# Nanobody mutations against a TNase-like protein

A phenylalanine sits in a loop of the target, a TNase-like domain-containing protein from Bacillaceae, at a site otherwise made largely of strands rich in aromatic and aliphatic side chains. The binder is a nanobody (VHH). All structures and outcomes here come from computation, and no affinity has been measured.

Target sequence: MQPYFYNAECIGVTDGDTCTVKIDVGFGFSTIQKLRFLGVNTPERHVEGYEEATQFTEDKILNKEIIINTHKKDAFGRWLADIYYKEDDAYRSLNEDLLTNELAVVYK

Starting nanobody: QVQLQESGGGLVQAGGSLRLSCAASGGVSSIIAMAWFRQAPGKAREFAAGITVRFGVTDYEDSVKGRFTISRDNAKNTMYLQMNSLKPEDTAVYYCAAAVAFVDGGFIEPTLSYYWGKGTQVTVSS

Predicted starting complex, target first:
């Protein structure tokens, strides 16, 4: 069970499984954090599929309000996270959608 | 449901130090940030310092930067404010506050609620 859900705004996308967000932490202040999407791996720059995965993530979350569930910080200073975006009045898991659209592979 | 209890206030001479504590209980797993606000006589309650539970981020009102240090012990659900180089203008009632994120029913959209302690008096004499 992961109790740390936050309202955030995606302010940058690095690639299909990595973004930068501005997180609402209450009291009128926010923090900017890098997120690595938990459990998925998208192609790196200069690898087949990179542009498609990156574009999918951008289309869904860039410059939009999202919900994140943060887990651990990785060795590179990124927070492992589940990303939820709103589409058609429902929230969807971006982590899962990347997999079901064959834009990512499962990553332990 | 979150209850906050401040302690550590008192009378101190200018240039001295105090350490405030705020113990949180009840529903503490949903706290995402904590803060100290202060209210000087005849003034509105003002933000002094804040700390996030997860991100290691702190924030300070300009007049206290470099003199006050906020910290948190996650195991004890207790926030602290170390106040050094105290000045008479730091005299105020200091309030502990917590921001709590609730996720309702089948929705994952969090709602923020704020909880407040009763306050502890800090008096700095010349």

Numbering runs sequentially along each chain and follows no antibody scheme. The loop phenylalanine is target F27. Mutations are always in the nanobody, and each design is built from and compared with the reference, the best design so far, beginning with the starting nanobody.

1. What does R54L/P110I do? In CDR2, R54 contacts target Y4, T70 and W79 and hydrogen-bonds to T70 and the H71 backbone. In CDR3, P110 lies against target F5, Y6, N7 and I67, with a backbone hydrogen bond to N7. The pair is predicted to be tolerated, and the reference stays. L54 keeps Y4 and W79, and I110 keeps all of the proline's neighbors, but the hydrogen bonds disappear. Nonpolar contact may be enough at these positions.

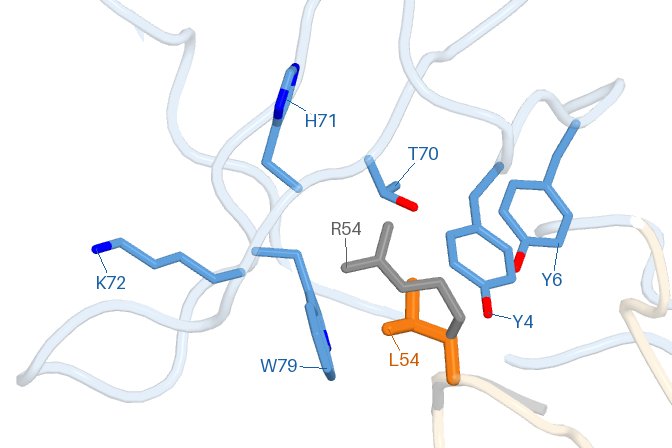
R54L near target Y4, T70, H71 and W79, with the old side chain in gray, the new one in orange and target residues in blue. Each close-up shows one of several predicted models, with close polar atoms joined by dashes; the discussion ignores those that don't recur across predictions.

2. How does A35E fare, given that A35 in CDR1 touches target F27? The predicted effect is strongly negative, and the mutation is dropped. The model finds no reliable placement for the nanobody, so there are no new contacts to inspect. Glutamate is larger than alanine and charged, and burying it against a phenyl ring is probably costly on both counts.

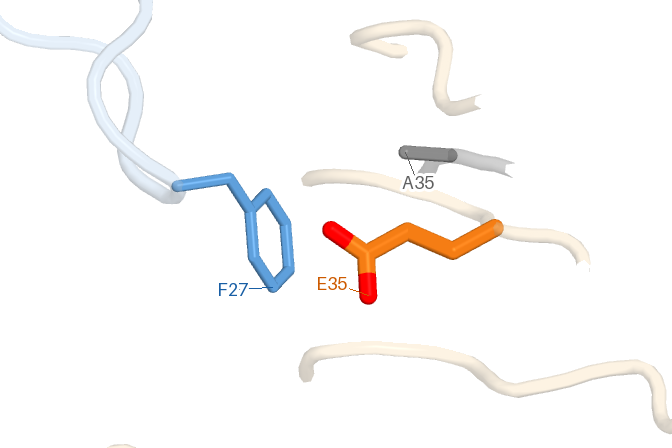
A35E beside target F27.

3. What follows from R54L/A99L? R54 has its contacts around target Y4, T70 and W79, while A99 in CDR3 touches target F27. This design is expected to be a weaker binder and is set aside. L54 again retains only Y4 and W79, and L99 still meets F27. Elsewhere, binder I32 trades target V25 for Y4, binder I108 loses target I67, and binder P110 loses target Y6. These changes suggest a shifted fit, though neither mutation can be blamed alone.

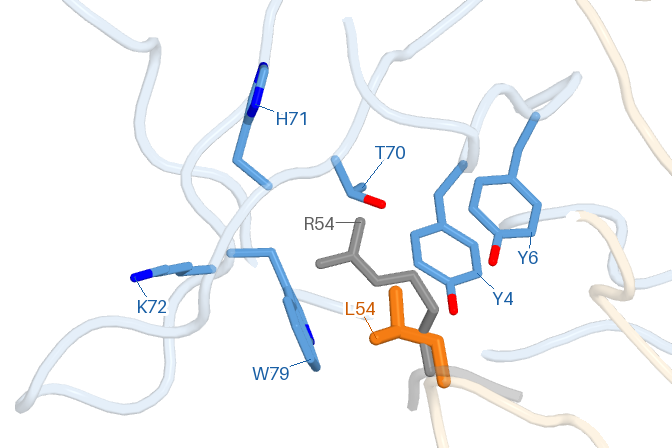
R54L with target Y4, T70, H71 and W79.

4. Does T52A matter, when T52 in CDR2 rests against target V25 and F29? The design is predicted to bind more tightly and becomes the reference. A52 touches the same residues, so the contacts alone do not explain the gain. A small side chain without a hydroxyl may sit more comfortably against this nonpolar pair.

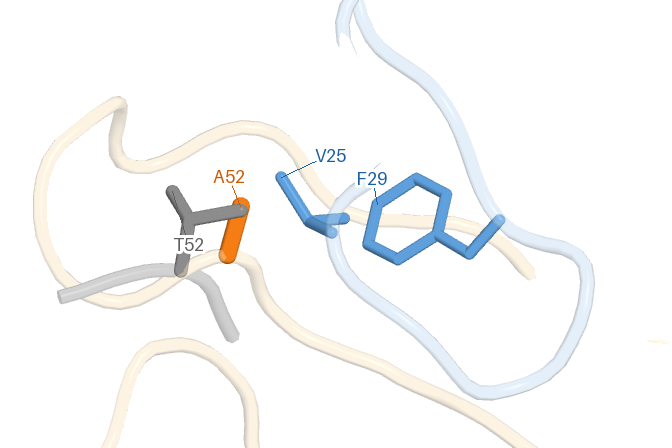
T52A next to target V25 and F29.

5. What is the effect of A33I/Y114I? A33 in CDR1 touches target V25 and F27, and Y114 in CDR3 lies along target G26 and F27, hydrogen-bonding to the F27 backbone. The design comes out far behind in the prediction and is discarded. I33 reaches G26 and F29 as well, I114 keeps only F27, and binder A52 loses target F29. A branched side chain at position 33 may crowd the loop, although the two mutations are not separated.

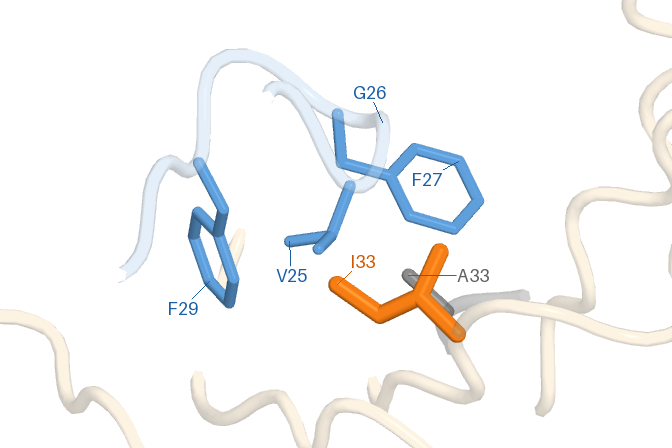
A33I among target V25, G26, F27 and F29.

6. How does T58A/I108Y compare? T58 in CDR2 only grazes target F29, whereas I108 in CDR3 sits against target F5, I67, Y84 and Y91. The prediction is essentially unchanged, so the reference stands. A58 remains marginal, Y108 meets the same patch, and binder E109 gains a hydrogen bond to target Y91. This largely aromatic surface seems to accept a ring as readily as an aliphatic chain.

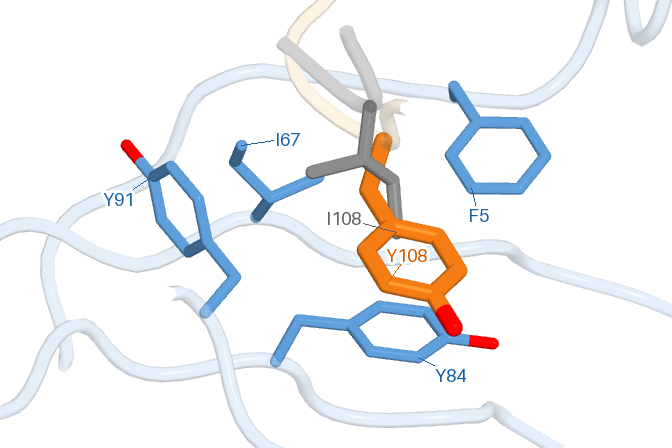
I108Y with target F5, I67, Y84 and Y91.

7. What happens with R54L/V57T? In the reference, R54 contacts target Y4, H71 and W79 and hydrogen-bonds to T70 and the H71 backbone, while V57 in CDR2 touches target F29 and T31. The predicted effect is positive, and both mutations are carried forward. L54 gives up the polar contacts but stays against the rings of Y4 and W79. T57 keeps valine's neighbors and adds a hydrogen bond to T31. Threonine offers a hydroxyl in nearly the same shape, a plausible source of the gain, but it is not tested alone.

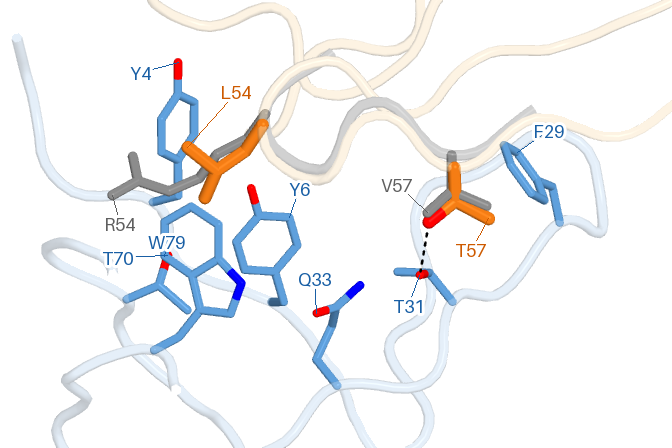
R54L and V57T with target Y4, F29, T31, T70 and W79.

8. Does V28T/E109V change anything? V28 in CDR1 has no lasting contact with the target, and E109 in CDR3 touches target I67 and hydrogen-bonds to Y91. The design comes out level in the prediction and is not adopted. T28 stays clear of the interface, while V109 lies against both I67 and Y91. Nonpolar contact may make up for the missing hydrogen bond.

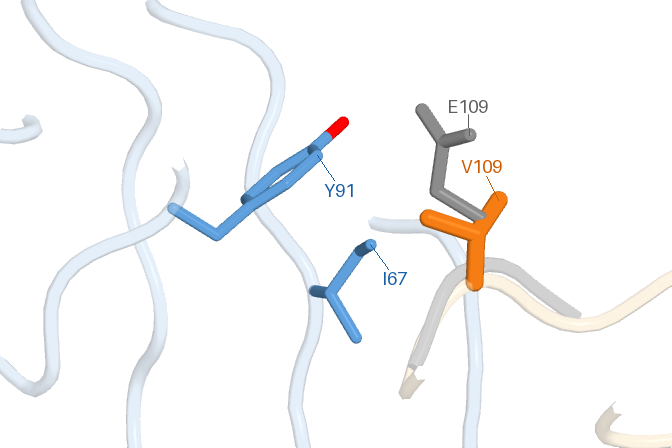
E109V beside target I67 and Y91.

9. What about G50N/I108A? G50 in CDR2 just brushes target F29, and I108 covers target F5, I67, Y84 and Y91. The pair is predicted to be damaging and is left behind. N50 now meets F27 and F29, A108 retains only a faint contact with I67, and binder T57 loses its hydrogen bond to target T31. A polar amide pressed against two rings could be responsible, as could the uncovered hydrophobic patch.

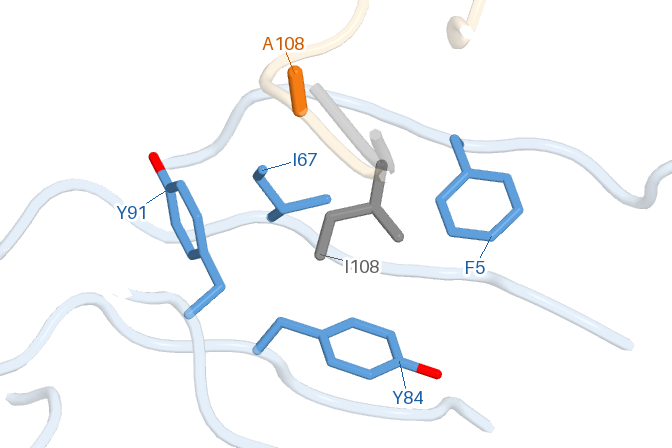
I108A with target F5, I67, Y84 and Y91.

10. How does G50E/F55W turn out? G50 is barely within reach of target F29, while F55 in CDR2 nestles among target Y6, I23, V25, T31, Q33 and W79. The design is predicted to bind far more weakly, and the reference is kept. E50 lies against F27 and F29, and W55 gains T70 but loses V25. A carboxylate against these rings is a likely cost, recalling A35E, but the larger indole may also fit poorly.

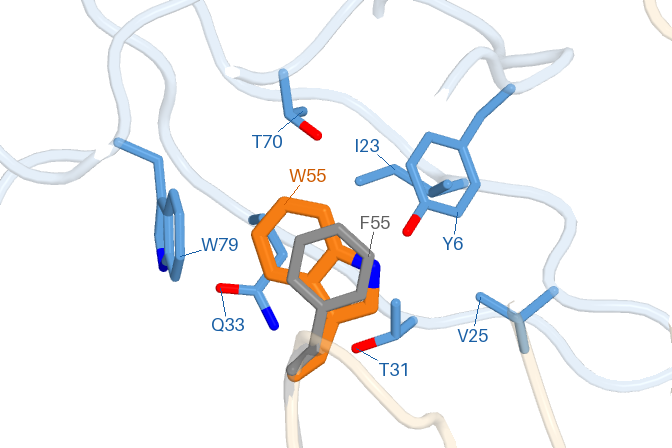
F55W among target Y6, I23, V25, T31, Q33, T70 and W79.

11. What does A99L/A101V bring? Both alanines are in CDR3, with A99 against target F27 and A101 only skimming target F5. The predicted effect is neutral, and neither mutation is kept. The new side chains have the same partners, while binder I32 and A33 lose target V25. Leucine can apparently be accommodated at position 99, so the setback in design 3 may depend on its combination or background.

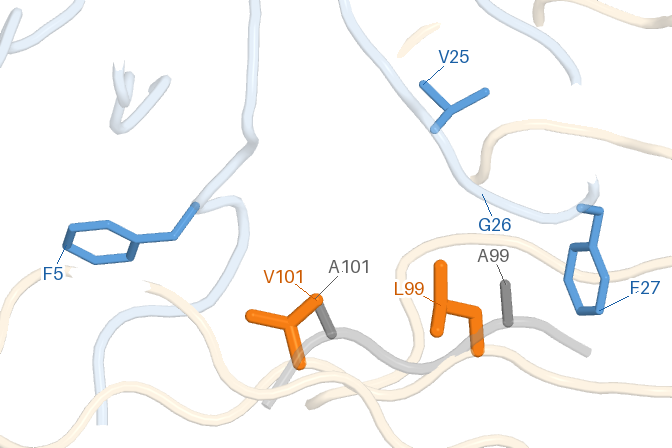
A99L and A101V with target F5, V25, G26 and F27.

12. How does the nanobody respond to I31Y/L112Y? I31 in CDR1 has a slight contact with target Y4, and L112 in CDR3 has slight contacts with target D24 and G26. The mutations are predicted to be tolerated, with no change of reference. Y31 stays peripheral. Y112 settles against D24 and G26 and hydrogen-bonds to the backbone of target N7 and D24, while binder Y114 loses its bond to the F27 backbone. The gains and losses may cancel.

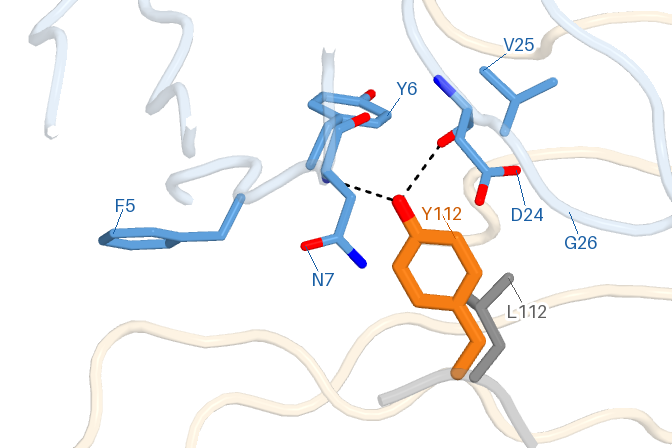
L112Y near target N7, D24 and G26.

13. What is the result of T57D/D59E? T57 touches target F29 and T31 and hydrogen-bonds to T31, and D59, also in CDR2, touches target F29. The design comes out behind in the prediction and goes no further. D57 keeps those contacts and adds a hydrogen bond to target Q33, while E59 still meets F29. The contacts do not account for the decline. Stripping water from an extra charge beside F29 may cost more than the new bond returns.

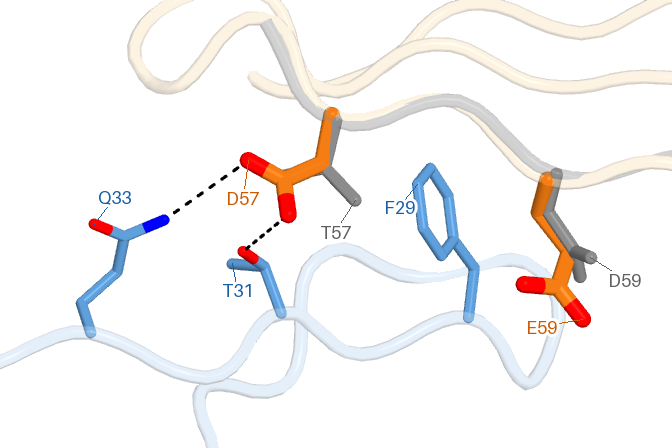
T57D and D59E with target F29, T31 and Q33.

14. What comes of I108P/P110I, which swaps two CDR3 residues? I108 contacts target F5, I67, Y84 and Y91, and P110 contacts target F5, Y6, N7 and I67. Predicted binding is about the same, and the swap is not retained. I110 preserves the proline's contacts. P108 keeps only Y91, but neighboring binder F107 now meets target F5 and Y84, so the loop may compensate by covering the patch with a different side chain.

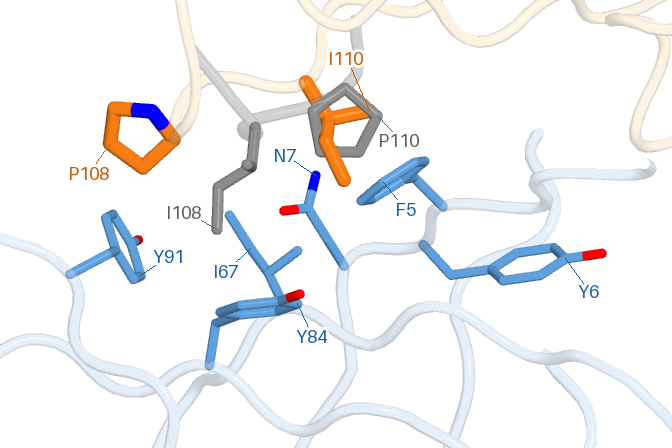
P110I and I108P with target F5, Y6, N7, I67, Y84 and Y91.

15. Where does L54W/Y114S land? L54 rests against target Y4 and W79, and Y114 contacts target G26 and F27 and bonds to the F27 backbone. The design is expected to be a weaker binder, leaving the reference in place. W54 additionally reaches target Q2, S114 keeps only its contact with F27, and binder F55 loses target V25. The bulky tryptophan may nudge its neighbor out of position, though the serine could also contribute.

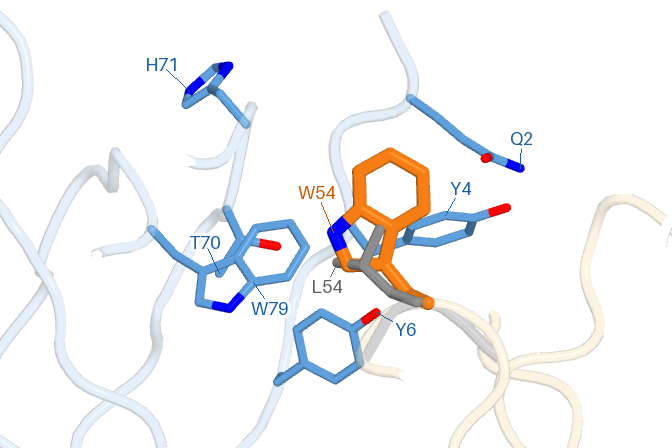
L54W near target Q2, Y4 and W79.

16. What does A33S/F107N do? A33 touches target V25 and F27, while F107 in CDR3 has no persistent target contact. The pair is predicted to be advantageous and forms the new reference. S33 stays against V25 and hydrogen-bonds to its backbone, though it no longer contacts F27, and N107 remains off the interface. A small hydroxyl satisfying a backbone group is a reasonable explanation, but an indirect effect of N107 cannot be excluded.

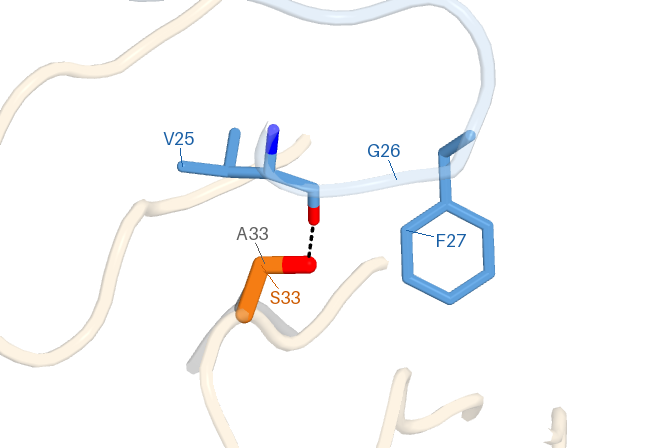
A33S beside target V25, G26 and F27.

17. How does A52L/A99R perform? A52 now touches only target V25, and A99 touches target F27. The predicted effect is strongly negative, and both mutations are rejected. L52 extends to F29 and T31, and R99 to V25 and G26. Meanwhile binder F55 loses V25, and binder T57 loses T31 along with its hydrogen bond. Leucine may displace these CDR2 neighbors, consistent with the earlier preference for alanine over threonine, and arginine brings a charge to a nonpolar loop. Either could do the harm.

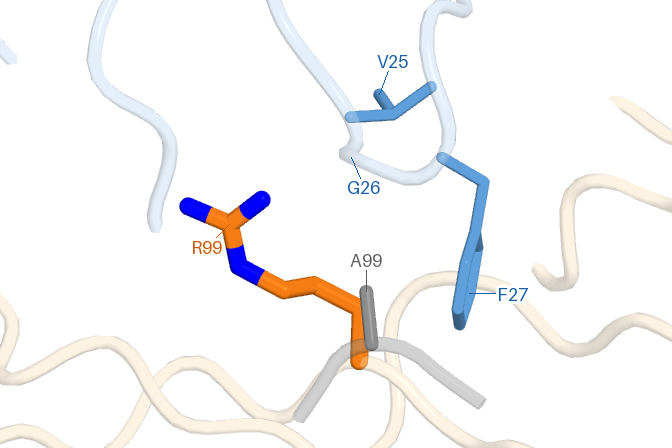
A99R with target V25, G26 and F27.

18. What is the effect of I51V/Y114T? I51 in CDR2 only brushes target F29, and Y114 has its contacts with target G26 and F27, including the backbone hydrogen bond. The design comes out even in the prediction, so the reference is unchanged. V51 remains marginal, and T114 keeps only the contact with F27. The tyrosine and its bond thus appear dispensable here, which points toward the partner mutations in designs 5 and 15 without proving their role.

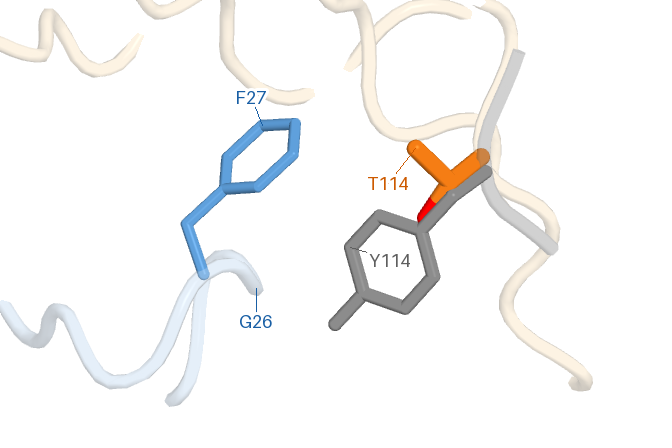
Y114T next to target G26 and F27.

The best design overall is design 16, which carries A33S/T52A/R54L/V57T/F107N. Its modelled interface is confident, and it is predicted to bind far more tightly than the starting nanobody.

Final nanobody: QVQLQESGGGLVQAGGSLRLSCAASGGVSSIISMAWFRQAPGKAREFAAGIAVLFGTTDYEDSVKGRFTISRDNAKNTMYLQMNSLKPEDTAVYYCAAAVAFVDGGNIEPTLSYYWGKGTQVTVSS

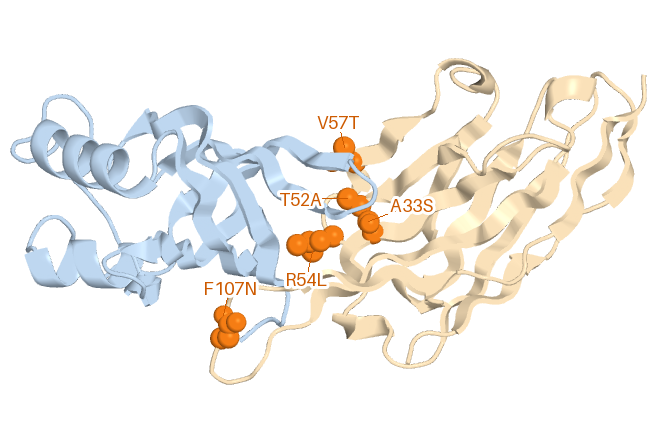
The whole final complex, with the target in pale blue, the nanobody in pale orange and the side chains that differ from the start as orange spheres.

The predictions favor a nonpolar cradle for target F27, formed by binder A35, F37, A97 and A99. Around target V25 and F29 they favor small residues: glycine at binder position 50, alanine at 52 and serine at 33. Hydroxyls appear to suit places with a partner close by, as with binder S33 and the target V25 backbone, or binder T57 and target T31, although each arrives with a second mutation.

On the target's strands, the favored design places binder L54 against Y4 and W79, and binder F55 in the broad patch around Y6, I23 and V25. Binder I108 and P110 cover the surface around target F5 and I67, where several largely nonpolar arrangements are tolerated. Positions 109 and 114 also allow some variety.

The predictions argue most directly against glutamate at binder position 35. From paired mutations, they also caution against new charges near target F27 and F29, against bulk at binder positions 33, 50 and 52, and against tryptophan at 54 or 55. Extra contacts often accompany weaker predicted binding, so this target appears to favor a close, uncrowded fit.